Engineer: The target is a DUF736 family protein from Sphingomonas: MTTIGTFTQTDEDEFVGELQCFTFHRENLRIVSATDRTSDKSPTHLMMYGDSEVAQGWLNHTQDDRPYIGFRIDDPGFVAPIYPGLYARGDGHSFDLNWTRPKKRRED

The starting nanobody, numbered sequentially, is: DVQLVESGGGLVQPGGSLRLSCAASESISSRRFMAWYRQGPGEQRELVAVINDLAGPYYADSVKGRFTISRDNAKNMVYLLMSNLRPEDTAVYYCNRRRNDPWGQGTQVTVSS

Backbone model:
């Protein structure tokens, strides 16, 4: 599991932060609540870089009923989309965007 | 037309305590993120504490260890318990969910001997 971004929640509908990993760094990202949802499958959150929507997010819960926002991020420079999750860091203010390389499902 | 109303301020001696309350004027369906702010004379409004369903509570460094934010869902209330108050805590205190929502009148806290 790799932390590839950090965010601070600034109000009910907004997080501000950055993506940072070995191959890229992008500052001034915003995560905002989606306003015009038409179904339960619609994103609950959008990640914005300026006026560009760069990722979609869905509020979800772990087995322990702890909330997180699962993101799909895609870019022409990526081999495939990535699916990091935004989780509280435990300091009451900060959130980590964590990514894990997908594994082949275990076959039984 | 739901408004957030601050109350519980007053004059208190240094080292004293107060509990501020943040109430909806009517019942509201969501209190997932609530923040307390304060504004001293001639100063900009600053974030003091946050209560948040997505994370544990947050406190500004200037109040950490002295202030406690909590909520009572049955009463639709968010509280700020302020302990060991200092003259520097003198300000009008506000609660809000979103920075762009209208601000209430606030509640004055004055810490003076």
């Amino acid at each position: 599991m790799t932390t590839i971004g950090t965010f601070t929640q600034t109000d009910e509908d907004e997080f501000v932060g950055e993506l940072q990993c070995f191959t890229f760094h992008r500052e001034n990202l915003r995560i905002v609540s989606a306003t015009d949802r038409t179904s339960d499958k619609s994103p609950t959150h959008l990640m914005m870089y300026g006026d560009s929507e760069v990722a979609q997010g869905w509020l979800n819960h772990t087995q322990d009923d702890r909330p997180y926002i699962g993101f799909r991020i895609d870019d022409p420079g990526f081999v495939a989309p990535i699916y990091p999750g935004l989780y509280a860091r435990g300091d009451g203010h900060s959130f980590d965007l964590n990514w894990t390389r997908p594994k082949k499902r275990r076959e039984d | 037309d739901v408004q957030l109303v601050e109350s519980g301020g007053g004059l208190v001696q240094p080292g004293g305590s107060l509990r501020l309350s943040c109430a909806a004027s009517e019942s509201i369906s969501s209190r997932r993120f609530m923040a307390w702010y304060r504004q001293g004379p001639g100063e900009q409004r600053e974030l003091v504490a946050v209560i948040n369903d997505l994370a544990g509570p947050y406190y500004a460094d200037s109040v950490k260890g002295r202030f406690t934010i909590s909520r009572d869902n049955a009463k639709n209330m968010v509280y700020l318990l302020m302990s060991n108050l200092r003259p520097e805590d003198t300000a009008v205190y506000y609660c809000n969910r979103r920075r762009n929502d209208p601000w209430g009148q606030g509640t004055q806290v004055t810490v003076s001997s």

Analyst: Every structure and binding outcome here is a computational prediction rather than a measurement.

Engineer: What is your verdict on F33W+M34L? In the binder's CDR1, F33 rests against target Q9, D11 and E12, while M34 makes no steady contact.

Analyst: Favourable; predicted binding goes up, and this variant becomes the reference. W33 keeps those contacts and adds target T10, while L34 stays off the interface. The larger ring probably covers more of this strand, though L34 could contribute indirectly.

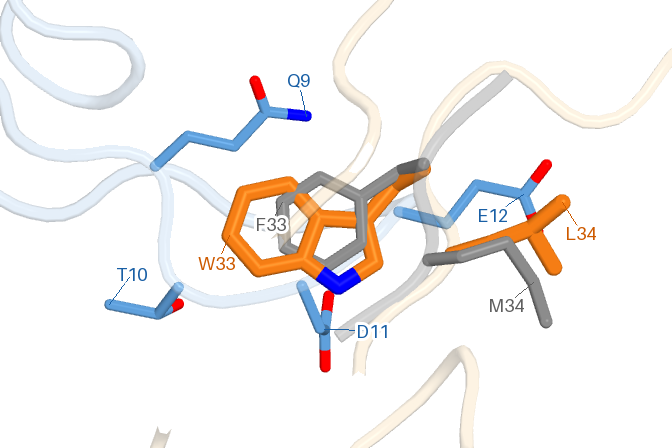
F33W+M34L beside target Q9, T10, D11 and E12, with old side chains gray, new ones orange and target residues blue. Only one of the repeated predictions is pictured each time, with dashes for its possible hydrogen bonds; the discussion ignores those that don't recur across predictions.

Engineer: Would A55N+G56H+Y58K+R97L improve on the reference? In CDR2, A55 touches target G92 and F95, G56 grazes G92, and Y58 lies against G92 and H93. In CDR3, R97 forms a salt bridge and a backbone hydrogen bond with target E12.

Analyst: No, a large predicted setback. The variant has no reliable placement on the target. Leucine cannot pair with E12's negative charge, and the CDR2 mutations may disturb a close fit, but their effects are inseparable.

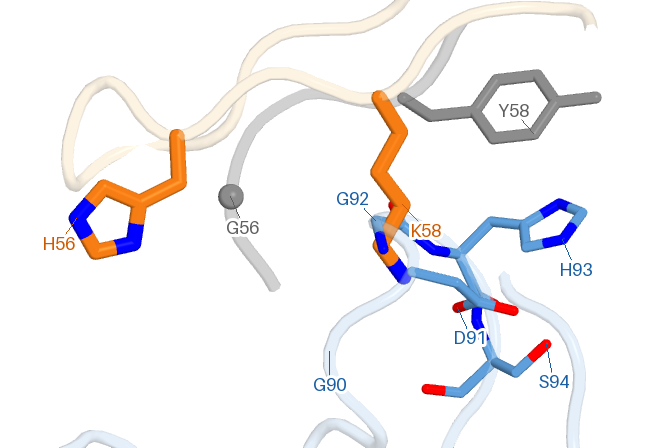
Y58K and G56H, overlaid on the reference pose, near target G90 through S94.

Engineer: Does R32Q+L54E weaken or strengthen the association? R32 hydrogen-bonds through its backbone to target E12, and L54 nestles against target F15, P67 and F95.

Analyst: It is predicted to weaken it greatly, with no dependable pose. Putting a charged glutamate among hydrophobic residues is probably costly, and removing arginine near an acidic loop may add to that.

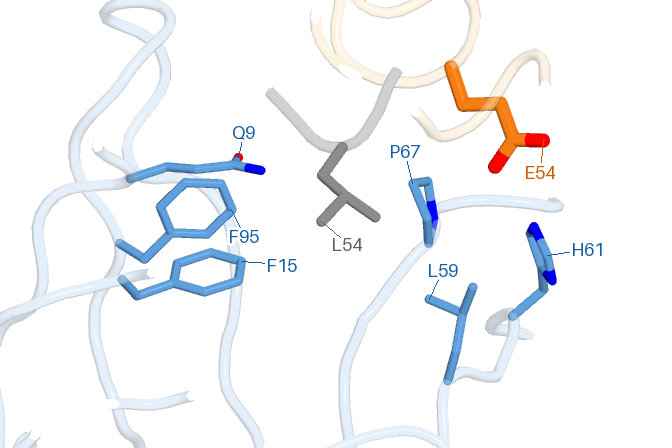
L54E, overlaid on the reference pose, near target F15, P67 and F95.

Engineer: Evaluate W33V+Y58N+R97Y+R98Y. W33 covers target Q9 through E12, Y58 meets target G92 and H93, and R97 and R98 form salt bridges with target E12 and D13 respectively.

Analyst: It probably underperforms the reference by a wide margin, and its position is unresolved. Two rings at the interface give way to small side chains and two positive charges disappear, so either loss could be responsible.

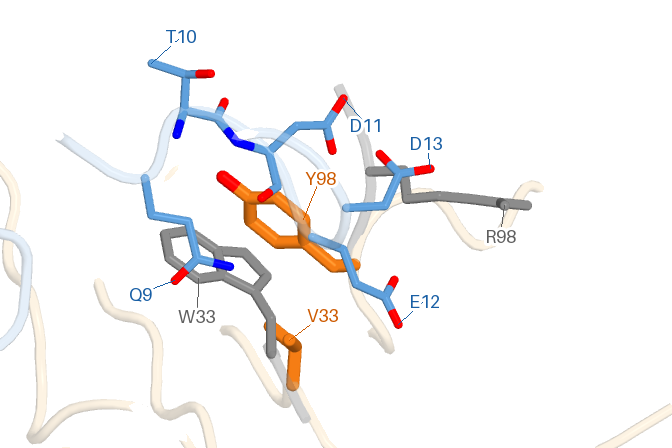
R98Y and W33V beside target Q9 through D13.

Engineer: With L54F+A55P, does the binder become less sticky? L54 contacts target F15, P67 and F95, and A55 contacts target G92 and F95.

Analyst: Yes, much less sticky in the prediction. F54 keeps P67 and F95 but trades F15 for target A88, and P55 only brushes A88 and G90 through G92. Being hydrophobic seems insufficient: the rigid ring may fit poorly, or proline may distort the loop.

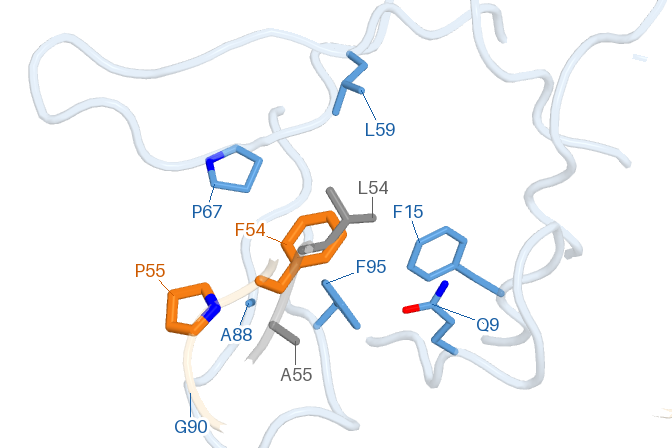
L54F+A55P near target F15, P67, A88, G90 and F95.

Engineer: How do you rate R32K+N52L? R32 has its backbone bond to target E12, and N52 hydrogen-bonds to target Q9 and the backbone of G92.

Analyst: Very unfavourable; predicted binding drops, and no convincing pose emerges. Lysine preserves the charge, whereas leucine's side chain cannot form hydrogen bonds. That makes N52L the likelier cause, although it is not isolated.

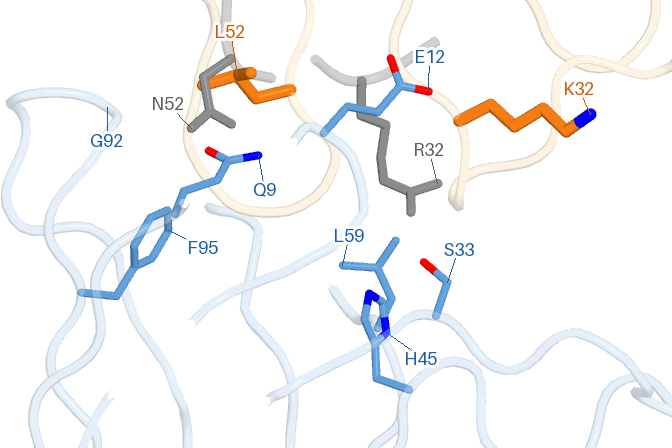
N52L and R32K near target Q9, E12 and G92.

Engineer: Would switching to R31T+A55Q+R97I+R98I help? R31 and R97 form salt bridges with target E12, R98 forms one with target D13, and A55 sits against target G92 and F95.

Analyst: No, a major predicted setback, with no trustworthy placement. Removing three arginines plausibly strips away much of the attraction to the acidic loop, and glutamine may be too large at 55.

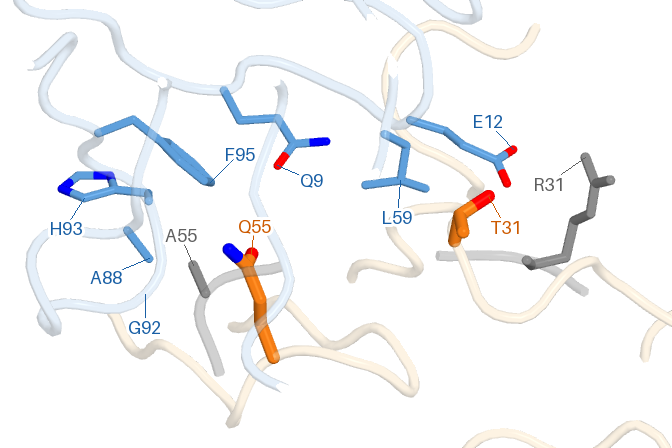
A55Q and R31T, overlaid on the reference pose, near target E12, G92 and F95.

Engineer: What does R31I+N52Q+L54M+Y58H do to the association? R31 pairs with target E12, N52 bonds to target Q9 and G92, L54 contacts target F15, P67 and F95, and Y58 meets target G92 and H93.

Analyst: It is predicted to strengthen it greatly, so this becomes the reference, with W33 and L34 retained. M54 leaves F15 but reaches target L59, Y68 and I69 alongside P67 and F95. Q52 keeps only the G92 backbone bond, and H58 keeps both of tyrosine's partners.

I31 merely grazes E12, but binder R32 now packs against that residue, bonds to its backbone and forms a salt bridge with target D13. Binder A55 loses its packing on target G92, and binder R98 its packing on target D11. Flexible methionine may fill the hydrophobic patch better while R32 takes over from R31, but no single mutation can be credited.

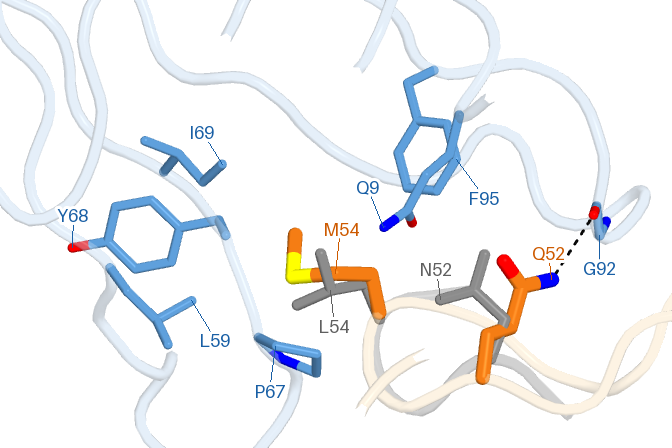
L54M and N52Q among target Q9, L59, P67, Y68, I69, G92 and F95.

Engineer: How does W33F+Q52N+A55G+H58Y compare? W33 spans target Q9 through E12, Q52 bonds to target G92's backbone, A55 touches target F95, and H58 rests on target G92 and H93.

Analyst: It probably falls far short of the reference. F33, N52 and Y58 keep the same partners, but G55 loses F95 and binder M54 loses target L59. Binder G56 gains a backbone bond to G92. Thinner hydrophobic packing may matter, though these modest shifts do not fully explain the drop.

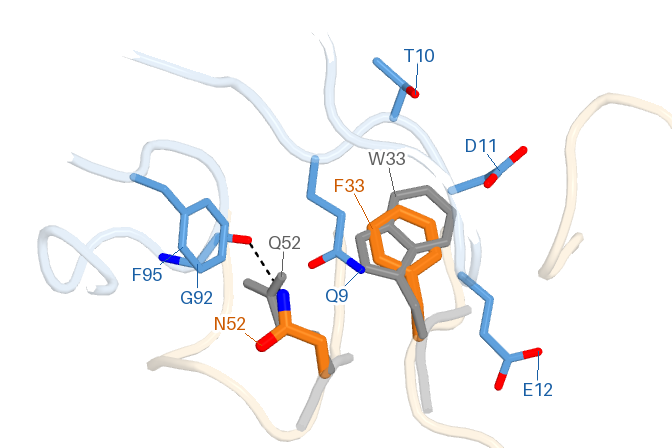
W33F and Q52N near target Q9 through E12, G92 and F95.

Engineer: Is the binder less sticky with I31F+P57A? I31 only brushes target E12, and P57 only brushes target G92.

Analyst: Yes, it is predicted to be less sticky. Both new residues remain peripheral, but binder R32 loses its packing on E12, its bond to E12's backbone and its salt bridge with target D13. CDR2 gains contacts with target F15 and G92, apparently too little to compensate. Peripheral residues may matter by positioning their neighbours.

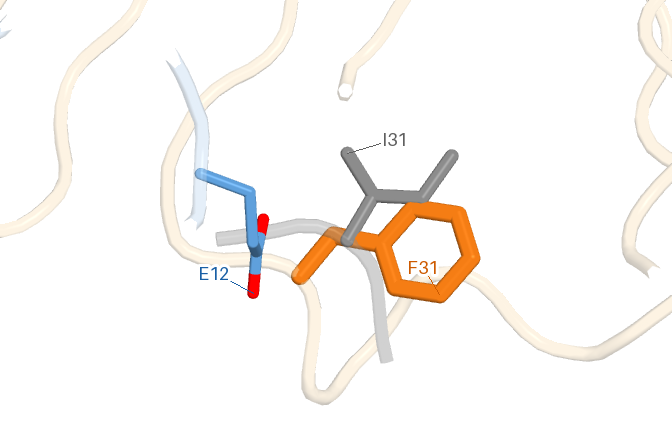
I31F beside target E12.

Engineer: What is your verdict on W33F+Q52N+M54L+A55L? W33 covers target Q9 through E12, Q52 bonds to target G92, M54 fills the patch from target L59 to F95, and A55 touches F95.

Analyst: Strongly unfavourable; predicted binding falls and the pose becomes uncertain. Three mutations restore starting residues, probably giving back earlier gains, and leucine may crowd the space that alanine occupies.

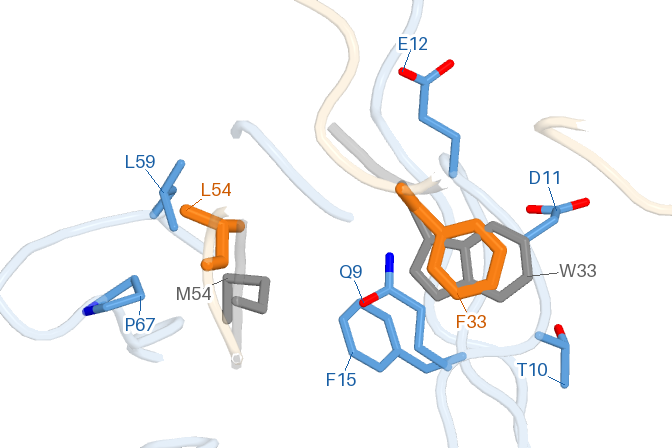
M54L and W33F, overlaid on the reference pose, near target Q9 through E12, F15, L59 and P67.

Engineer: Would D53N+R98F be an improvement? D53 makes slight contact with target P67, while R98 packs against target E12 and D13 and forms salt bridges with both.

Analyst: No, a severe predicted setback, without a reliable pose. Phenylalanine cannot replace those charge pairs, which is the simplest explanation, though D53 might also help shape CDR2.

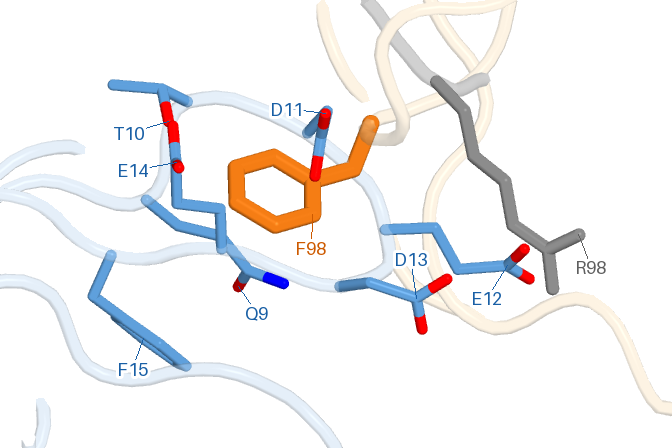
R98F, overlaid on the reference pose, near target D11, E12, D13 and E14.

Engineer: Does S30G+R32Q weaken or strengthen the association? S30 grazes target E12. R32 packs against E12, makes two hydrogen bonds with it and pairs with target D13.

Analyst: It weakens it in the prediction. G30 still grazes E12. Q32 keeps the packing and the bond from its own backbone, but loses the bond to E12's backbone and the D13 salt bridge. The missing charge may be responsible, or glycine may loosen the loop.

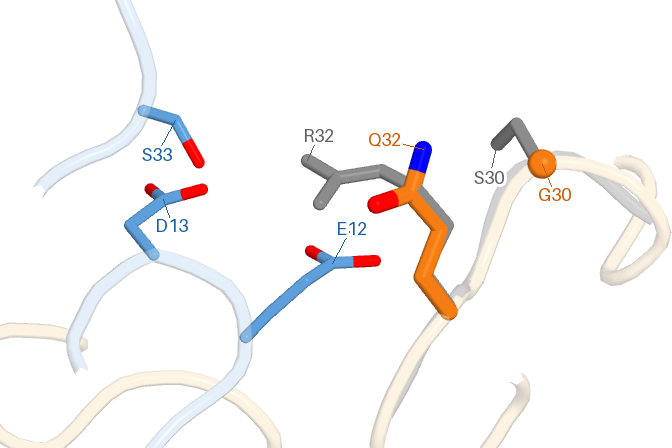
R32Q and S30G near target E12, D13 and S33.

Engineer: Assess R32K+W33V+D53L+R97N. R32 engages target E12 and D13, W33 lies along target Q9 through E12, D53 skims target P67, and R97 has its salt bridge and backbone bond with E12.

Analyst: It probably performs far below the reference, and no pose is well supported. Losing both tryptophan's broad surface and the charge at 97 could undo the grip around E12, though the other mutations may contribute.

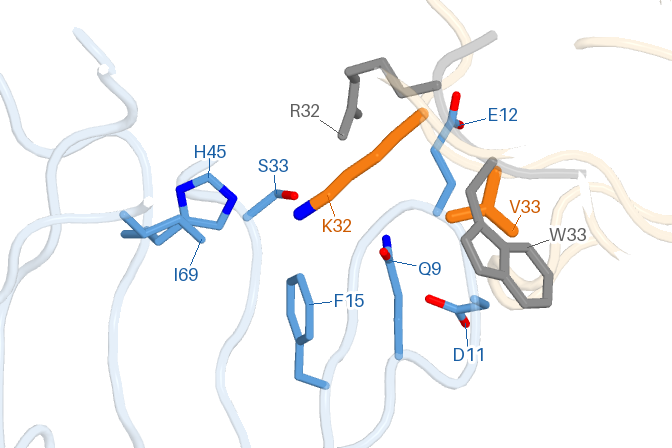
R32K and W33V, overlaid on the reference pose, near target Q9, D11, E12 and F15.

Engineer: Does W33V+R98K make the binder less sticky? W33 rests on target Q9 through E12, and R98 bridges to target E12 and D13.

Analyst: Yes, far less sticky as modelled, with no settled placement. The charge is preserved, so I suspect valine is too small to cover the strand. Lysine may also fail to engage two acids as arginine's broad tip does.

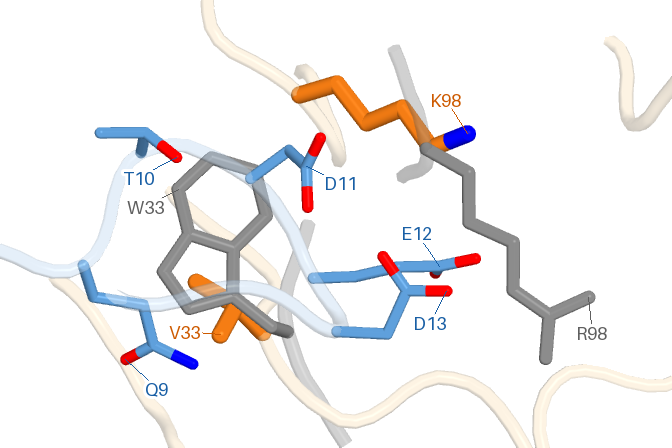
W33V+R98K beside target Q9 through D13.

Engineer: How do you rate Q52N+D53I+M54L+P57I? Q52 bonds to target G92's backbone, and M54 contacts target L59, P67, Y68, I69 and F95. D53 and P57 lightly touch target P67 and G92 respectively.

Analyst: Very unfavourable; predicted binding drops sharply. N52 bonds to target Q9 instead, and L54 returns to target F15, P67 and F95. I53 still skims P67, while I57 loses steady contact. Binder R32 exchanges its bond to target E12's backbone for a salt bridge with E12, and binder A55 regains G92. This resembles the earlier CDR2 arrangement, suggesting that the longer Q52 and M54 fit better, although the isoleucines could also hurt.

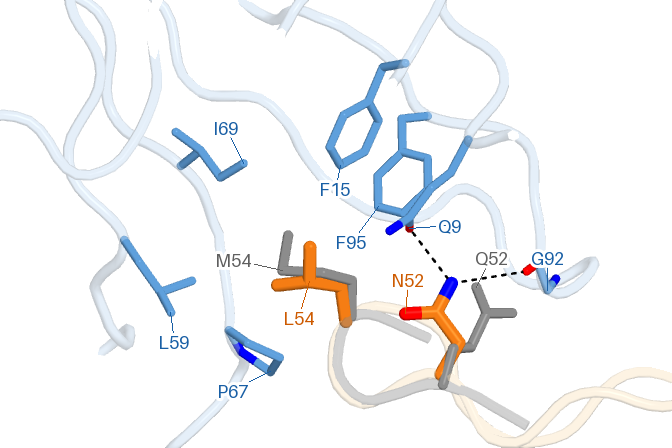
M54L and Q52N among target Q9, F15, L59, P67, I69, G92 and F95.

Engineer: Would R32K+G56Q improve on the reference? R32 packs against and hydrogen-bonds with target E12 and pairs with target D13, while G56 just touches target G92.

Analyst: No, it is predicted to be a lateral change, so the reference stays. K32 keeps the E12 packing and its own backbone bond, but loses the bond to E12's backbone and the D13 salt bridge. Q56 adds a hydrogen bond to target G90's backbone. The gain may offset the losses, or both effects may be small.

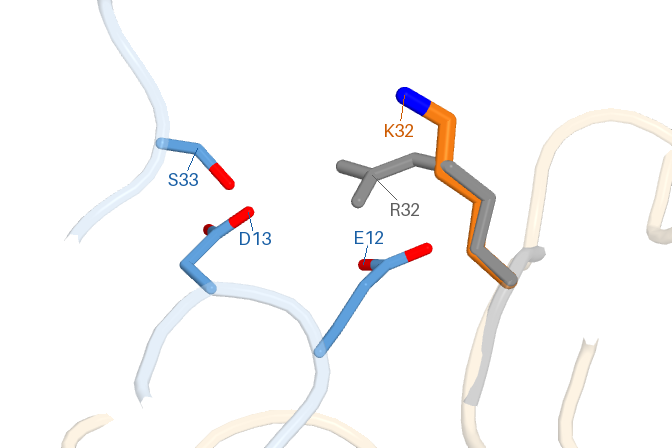
R32K near target E12, D13 and S33.

Engineer: Which design comes out best overall?

Analyst: The one carrying R31I+F33W+M34L+N52Q+L54M+Y58H. It has a confidently modelled interface and is predicted to bind far better than the start: DVQLVESGGGLVQPGGSLRLSCAASESISSIRWLAWYRQGPGEQRELVAVIQDMAGPHYADSVKGRFTISRDNAKNMVYLLMSNLRPEDTAVYYCNRRRNDPWGQGTQVTVSS

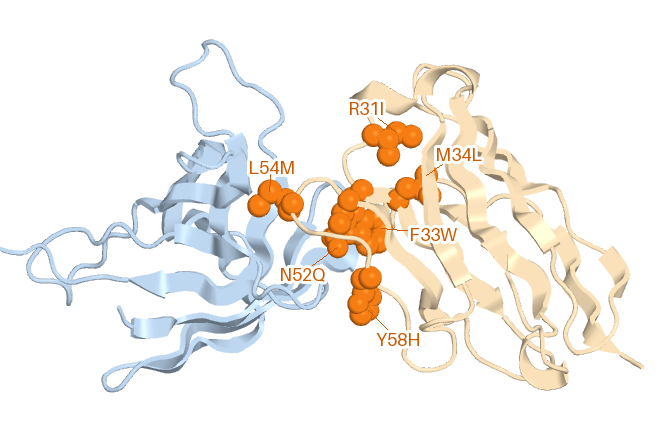
The whole final complex, with the target pale blue, the binder pale orange and side chains that differ from the start as orange spheres.

Engineer: What does this target want from a binder?

Analyst: The predictions favour positive charge facing the target's acidic D11 to E14 stretch, supplied by binder R32, R97, R98 and R99. R99 is never varied, so its role rests on contacts alone, with target D11 and E14. Beside these, they favour a broad aromatic at binder position 33, with tryptophan covering target Q9 through E12.

In CDR2, they favour a flexible hydrophobic side chain at 54, with methionine reaching target L59, P67, Y68, I69 and F95, and a small alanine at 55 against F95. Glutamine at 52 bonds to target G92's backbone, and histidine at 58 rests on target G92 and H93.

They argue against removing the charge at 97 or 98, shrinking 33, putting an acid or a rigid ring at 54, making 52 hydrophobic, or replacing alanine at 55. Every variant combines mutations, so these preferences for individual positions remain inferences.